# Editing a minibinder against a bacterial DUF1826 protein

The target is a bacterial DUF1826 domain-containing protein: MPTDVTSFHVDSAPVEVDTWLCTYLGACSEGLANEDALLKVAITEIRAQLLMEYGGADDEGFAEFLHEHSYDSHYAPRPGAQPYAFGRFALWRIATRWPGSPVPPCVHRAPVNRPGEPRLLLIS

The starting design is a 65-residue minibinder: RLTFSFGNGFQFEIDLDEEEDSDDVDLEEIIRSMFRDVAFLRSHRTSFIIRLELSDGRRIEFRFQ

Folding the sequences together gives this model.
Amino acid sequence: MPTDVTSFHVDSAPVEVDTWLCTYLGACSEGLANEDALLKVAITEIRAQLLMEYGGADDEGFAEFLHEHSYDSHYAPRPGAQPYAFGRFALWRIATRWPGSPVPPCVHRAPVNRPGEPRLLLIS
Amino acid sequence: RLTFSFGNGFQFEIDLDEEEDSDDVDLEEIIRSMFRDVAFLRSHRTSFIIRLELSDGRRIEFRFQ
């Protein structure tokens, strides 16, 4: 299961910290509403494949394995979902997943890298 | 060709392909928007990176504190 930034994901932090993103040139990132985001490790076929990779029972050790590999931070859009584009020239505050957060984390992905297309962005 | 100059003495140039991107690029809006965002994050003491991904896949990053 791919875990790179072009897969829909959330960022995690041990404490409250958000990131900022703006694209000034080139392809923009996309977001996905939380209600449209399906946790990939909860999809039966994917979970079964990851359990085989782990080689053990579906127990607390498996949960730690998923977390250590960031498998539990990636999402698929549900059928019919419409991702939204992060607008160019707009500074986006990207909420992270951290213990005690009062808000859901932002599900998002970077654009696929396209040869010959420069990008200029600000990332905190 | 794009030249960016930041108030702290940082300056860099971007040499874009002249075909698609340079004809459609609004340089004034890029510069104005970037300086606005840099000023905002600096006033909030937030560290950030300006990242340029070149046409050949290389990545140039400028770090701000």

The site has two adjoining parts. The binder's third strand pairs with a target strand through backbone hydrogen bonds to R119, L121 and I123. Beside it, the binder's helix covers a largely hydrophobic patch formed by target W20, Y24, F89, L91, L120 and L122.

All structures and effects described here are computed predictions, and no binding was measured.

## The helix and an outlying loop

The first variant is E29R, which reverses the charge of a helix residue resting against target F89. The predicted effect is neutral, and the edit is set aside. Arginine keeps the contact, probably because either side chain can lay its carbon stem against the ring. Binder E19 also picks up a contact with target P118.

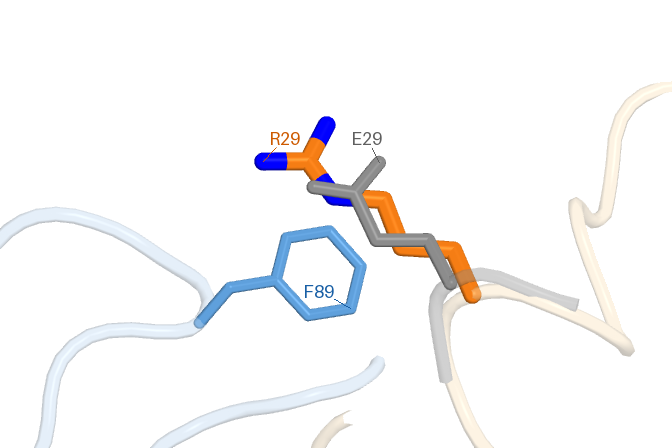
E29R beside target F89, with the old side chain in gray, the new one in orange and target residues in blue. The close-ups each come from a single predicted structure, whose polar contacts are dashed; the discussion ignores those that don't recur across predictions.

Farther along the helix, F40M replaces a ring that touches target W20 and L91. This is predicted to be neutral, so F40 stays. Methionine reaches only W20, and binder R36 loses its hydrogen bond to the backbone of target F89, suggesting that neither lost contact is critical.

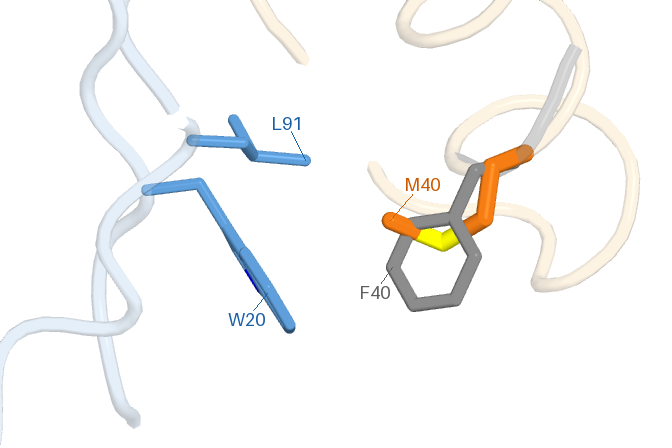
F40M with target W20 and L91.

D17E lengthens an acidic loop residue that has no lasting contact with the target. The variant is predicted to bind about as well as the start and is not kept. Glutamate finds no partner either.

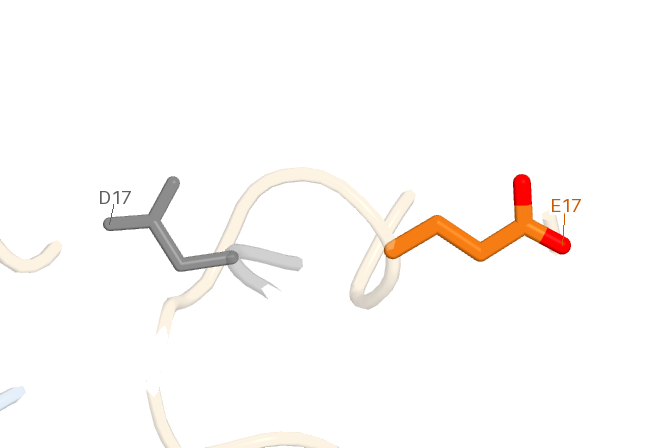
D17E, with the old binder overlaid on the new pose and no target residue near enough to draw.

## The paired strand

In the third strand, E53I replaces a glutamate that meets target R119 through a salt bridge, packing and a backbone hydrogen bond. The predicted effect is positive, making this the best design so far. The salt bridge goes, while the packing and backbone bond remain. Isoleucine branches at its beta carbon and favors strands, so it may steady the pairing while covering the arginine's nonpolar stem.

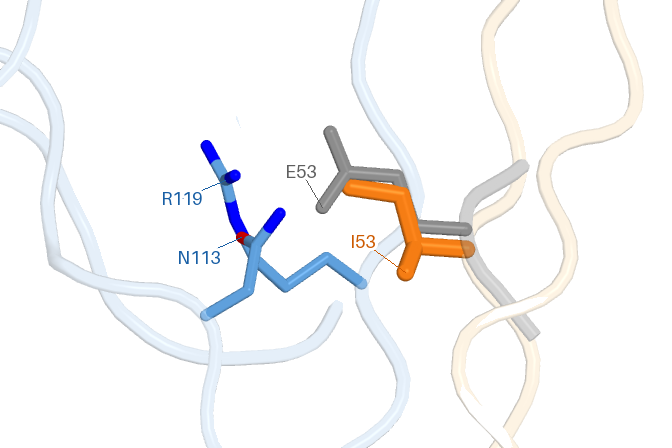
E53I with target N113 and R119.

With I53 in place, I49T changes a residue whose backbone bonds to target I123. Predicted binding is essentially unchanged, and I49 is retained. Threonine preserves the bond, as expected for a main-chain interaction, although binder D37 stops packing against target Y24.

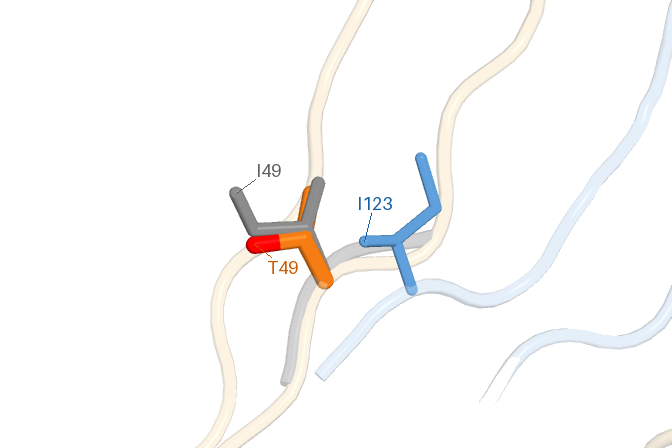
I49T with target I123.

## The hydrophobic patch and its rim

F40Y adds a hydroxyl to the helix ring lying against target W20 and L91. The edit is predicted to be neutral and is dropped. Tyrosine touches the same residues, with no apparent use for its hydroxyl.

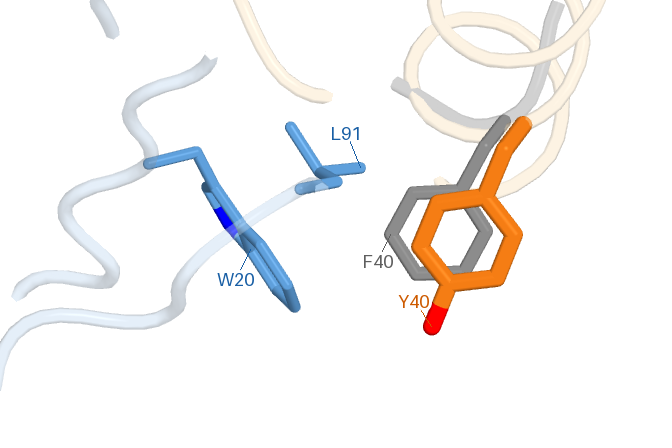
F40Y with target W20 and L91.

I30M+M34V+F48N alters both helix and strand. Beforehand, I30 touches target Y24 and F89, M34 touches target Y24 and L120, and F48 lies against target L122 and S124. The variant is predicted to bind far worse and is discarded.

M30 extends its reach to target L25 and L120, but V34 loses L120 and N48 has no stable contact. The strand pairing also shifts: binder R51 bonds to target I123 instead of L121, and binder I49 loses its backbone bond. Weaker hydrophobic anchoring at 34 and 48 may let the strand slip, though the edits' individual shares are unknown.

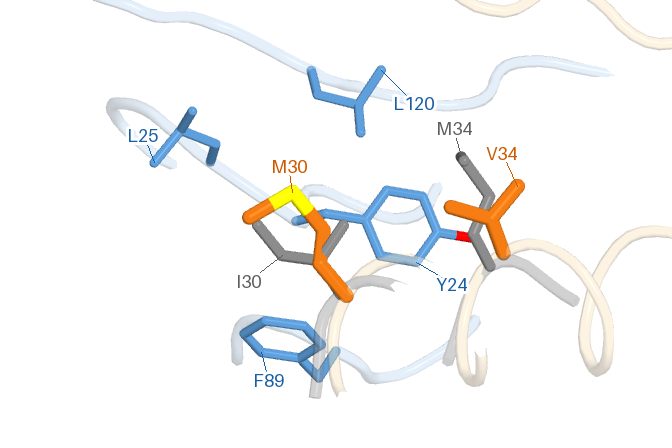
I30M and M34V with target Y24, L25, F89 and L120.

In D37F+T46E+L54Y, the outgoing D37 hydrogen-bonds to target Y24 and packs against Y24 and L91. Loop residue T46 only grazes target W20 and S124, as strand residue L54 does target P118. The predicted effect is negative, so none of the edits is carried forward.

F37 contacts target C22, F89, A90 and L91, E46 hydrogen-bonds to target S124, and Y54 remains peripheral. Target Y24 now bonds to binder S33 and the M34 backbone, while binder R36 and S55 lose their hydrogen bonds to the target. The bulky ring at 37 may unsettle the helix, but the other edits could contribute.

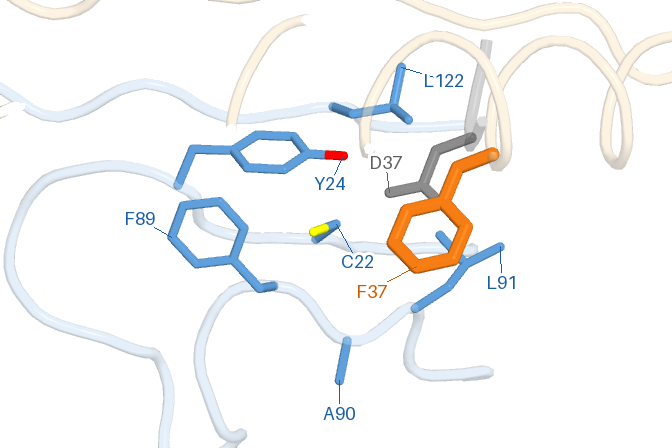
D37F with target C22, Y24, F89, A90, L91 and L122.

T46I changes just the loop threonine that brushes target W20 and S124. It is predicted to be beneficial and joins E53I in the best design so far. Isoleucine settles against W20, and binder F12 gains a contact with target L120. Trading a hydroxyl for more hydrocarbon plausibly gives the tryptophan a better surface to lie against.

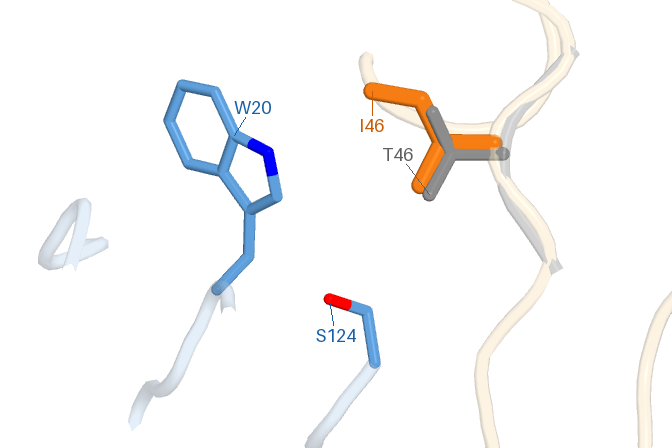
T46I with target W20 and S124.

M34I+R36K+F40L edits the helix where M34 meets target Y24 and L120, R36 bonds to the target F89 backbone, and F40 meets target W20 and L91. The combination is predicted to be neutral and is not adopted. I34 keeps both of methionine's partners, K36 loses its hold, and L40 only skims L91. Binder F12 also leaves target L120. Unlike the earlier valine, I34 still reaches L120, which may help explain the tolerance.

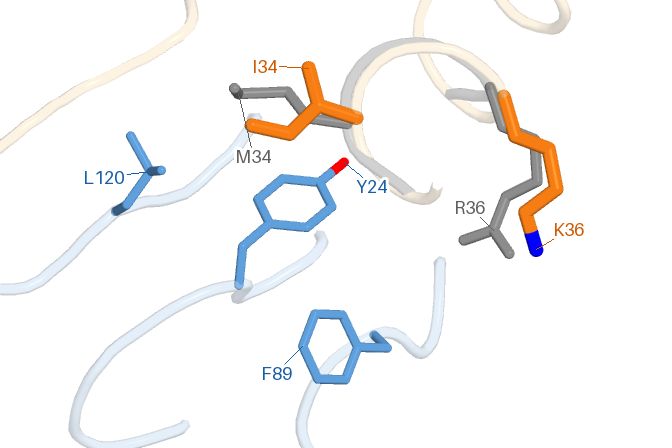
M34I and R36K with target Y24, F89 and L120.

F12V+D21K+S33D spans the second strand, a loop and the helix. F12 touches target L120, D21 has no persistent contact at this stage, and S33 sits against target Y24 and F89. Predicted binding hardly moves, leaving the best design so far unchanged. D33 keeps serine's contacts, while V12 and K21 make no steady ones, so the F12 contact looks dispensable.

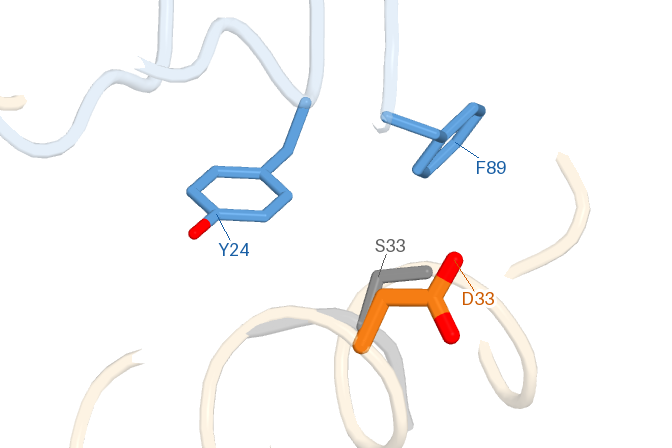
S33D with target Y24 and F89.

E29M+M34Y+D37Y changes the helix residues facing target F89 (E29), Y24 and L120 (M34), and Y24 and L91 (D37). The predicted effect is strongly negative, and the variant is rejected. The binder cannot be placed reliably on the target, so there are no new contacts to interpret. One possibility is that two tyrosines overcrowd the space around target Y24.

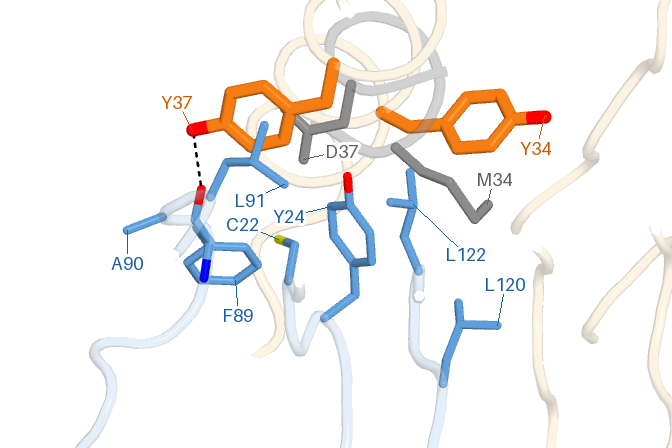
D37Y and M34Y with target C22, Y24, F89, A90, L91, L120 and L122.

## The packing face of the strand

L52F enlarges a strand residue that rests on target L120. The predicted effect is neutral, and the variant is set aside. The ring touches target R119 as well as L120, but binder F12 loses L120 and binder D37 loses its packing against target Y24. These changes may offset each other.

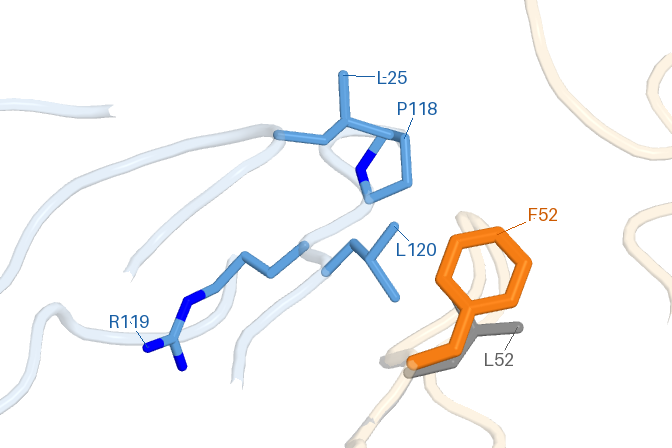
L52F with target L25, P118, R119 and L120.

E29R+F48V+L52F combines two earlier edits with a new one. E29 contacts target F89, F48 contacts target L122 and S124, and L52 contacts target L120. This variant is predicted to bind better, and all three edits enter the best design so far.

R29 holds on to F89, V48 keeps only L122, and F52 adds R119. Binder R51 gains packing against target I123, while the R36 hydrogen bond and D37's packing against target Y24 disappear. E29R and L52F were each neutral alone, which hints at a role for the smaller, strand-favoring valine. However, F48V is not tested separately, and the gain may need the combination.

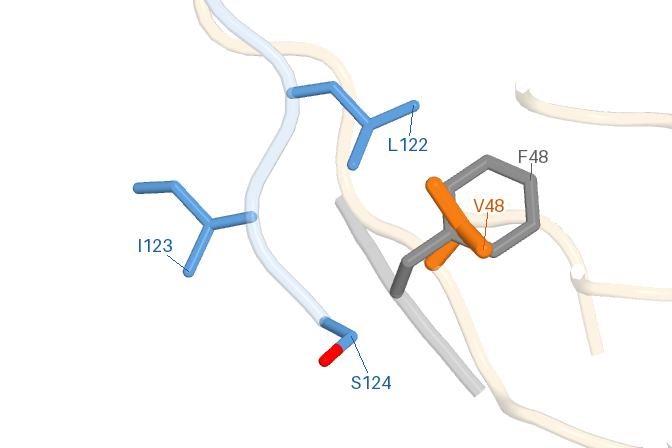
F48V with target L122, I123 and S124.

## Around target Y24

D37H replaces the aspartate that now hydrogen-bonds to target Y24 and touches target L91. It is predicted to be neutral, so D37 remains. Histidine keeps both interactions and adds packing against target C22 and Y24. A ring can evidently fit here, and preserving the hydrogen bond may be what makes this one acceptable.

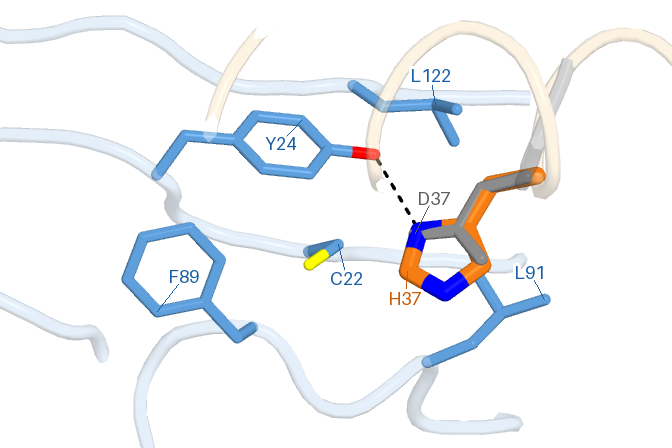
D37H with target C22, Y24, F89, L91 and L122.

I30M, now alone, changes the isoleucine lying against target Y24 and F89. The variant is predicted to bind about equally well and is not kept. Methionine again adds target L25 and L120, but the extra contacts bring no clear gain. This suggests that the earlier large loss with I30M+M34V+F48N owed more to the other edits, although the surrounding sequence has since changed.

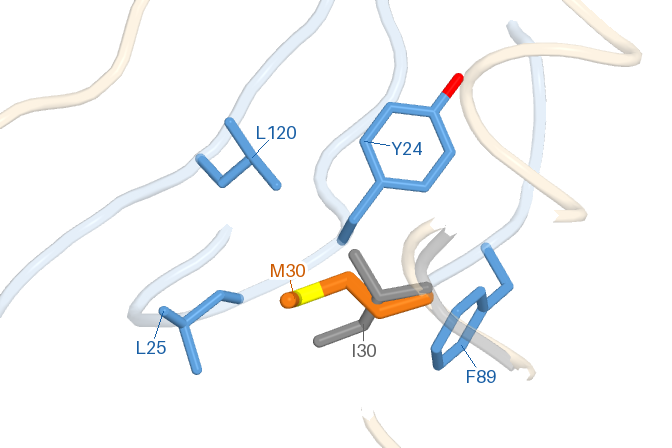
I30M with target Y24, L25, F89 and L120.

## The whole interface

The best design overall carries E29R+T46I+F48V+L52F+E53I. It is predicted to bind far better than the start, with a confidently modelled interface.

Its sequence is: RLTFSFGNGFQFEIDLDEEEDSDDVDLERIIRSMFRDVAFLRSHRISVIIRFILSDGRRIEFRFQ

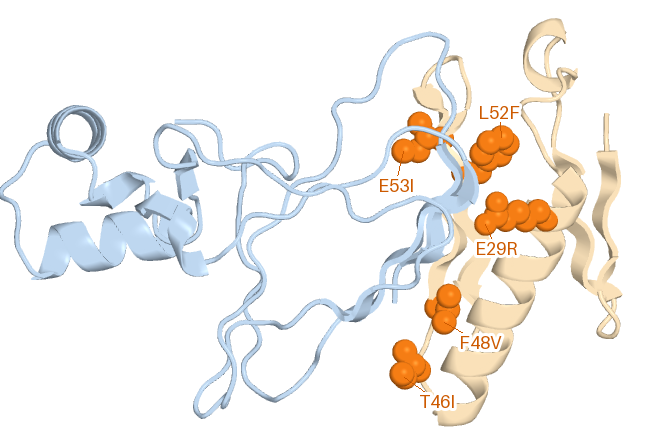
The final complex, with the target in pale blue, the binder in pale orange and side chains that differ from the start as orange spheres.

The predictions favor a binder whose backbone at 49, 51, 53 and 55 pairs with target I123, L121, R119 and G116. Isoleucine is preferred at 53 over a salt-bridging glutamate. Hydrophobic side chains at binder 41, 48, 50 and 52 cover target L122 and L120, with V48 and F52 favored in combination with R29. An isoleucine at 46 extends the coverage of target W20.

On the helix, the favored pattern is isoleucine or methionine at 30 and 34, against target Y24, with 34 also reaching target L120. Position 37 suits a hydrogen-bond partner for Y24, such as aspartate or histidine. Positions 29, 33, 36 and 40 each tolerate some change.

The predictions disfavor the combinations that shrink 34 while making 48 polar, or that put phenylalanine or tyrosine into the helix beside target Y24. Those warnings come from grouped edits, so they apply most firmly to the combinations tried.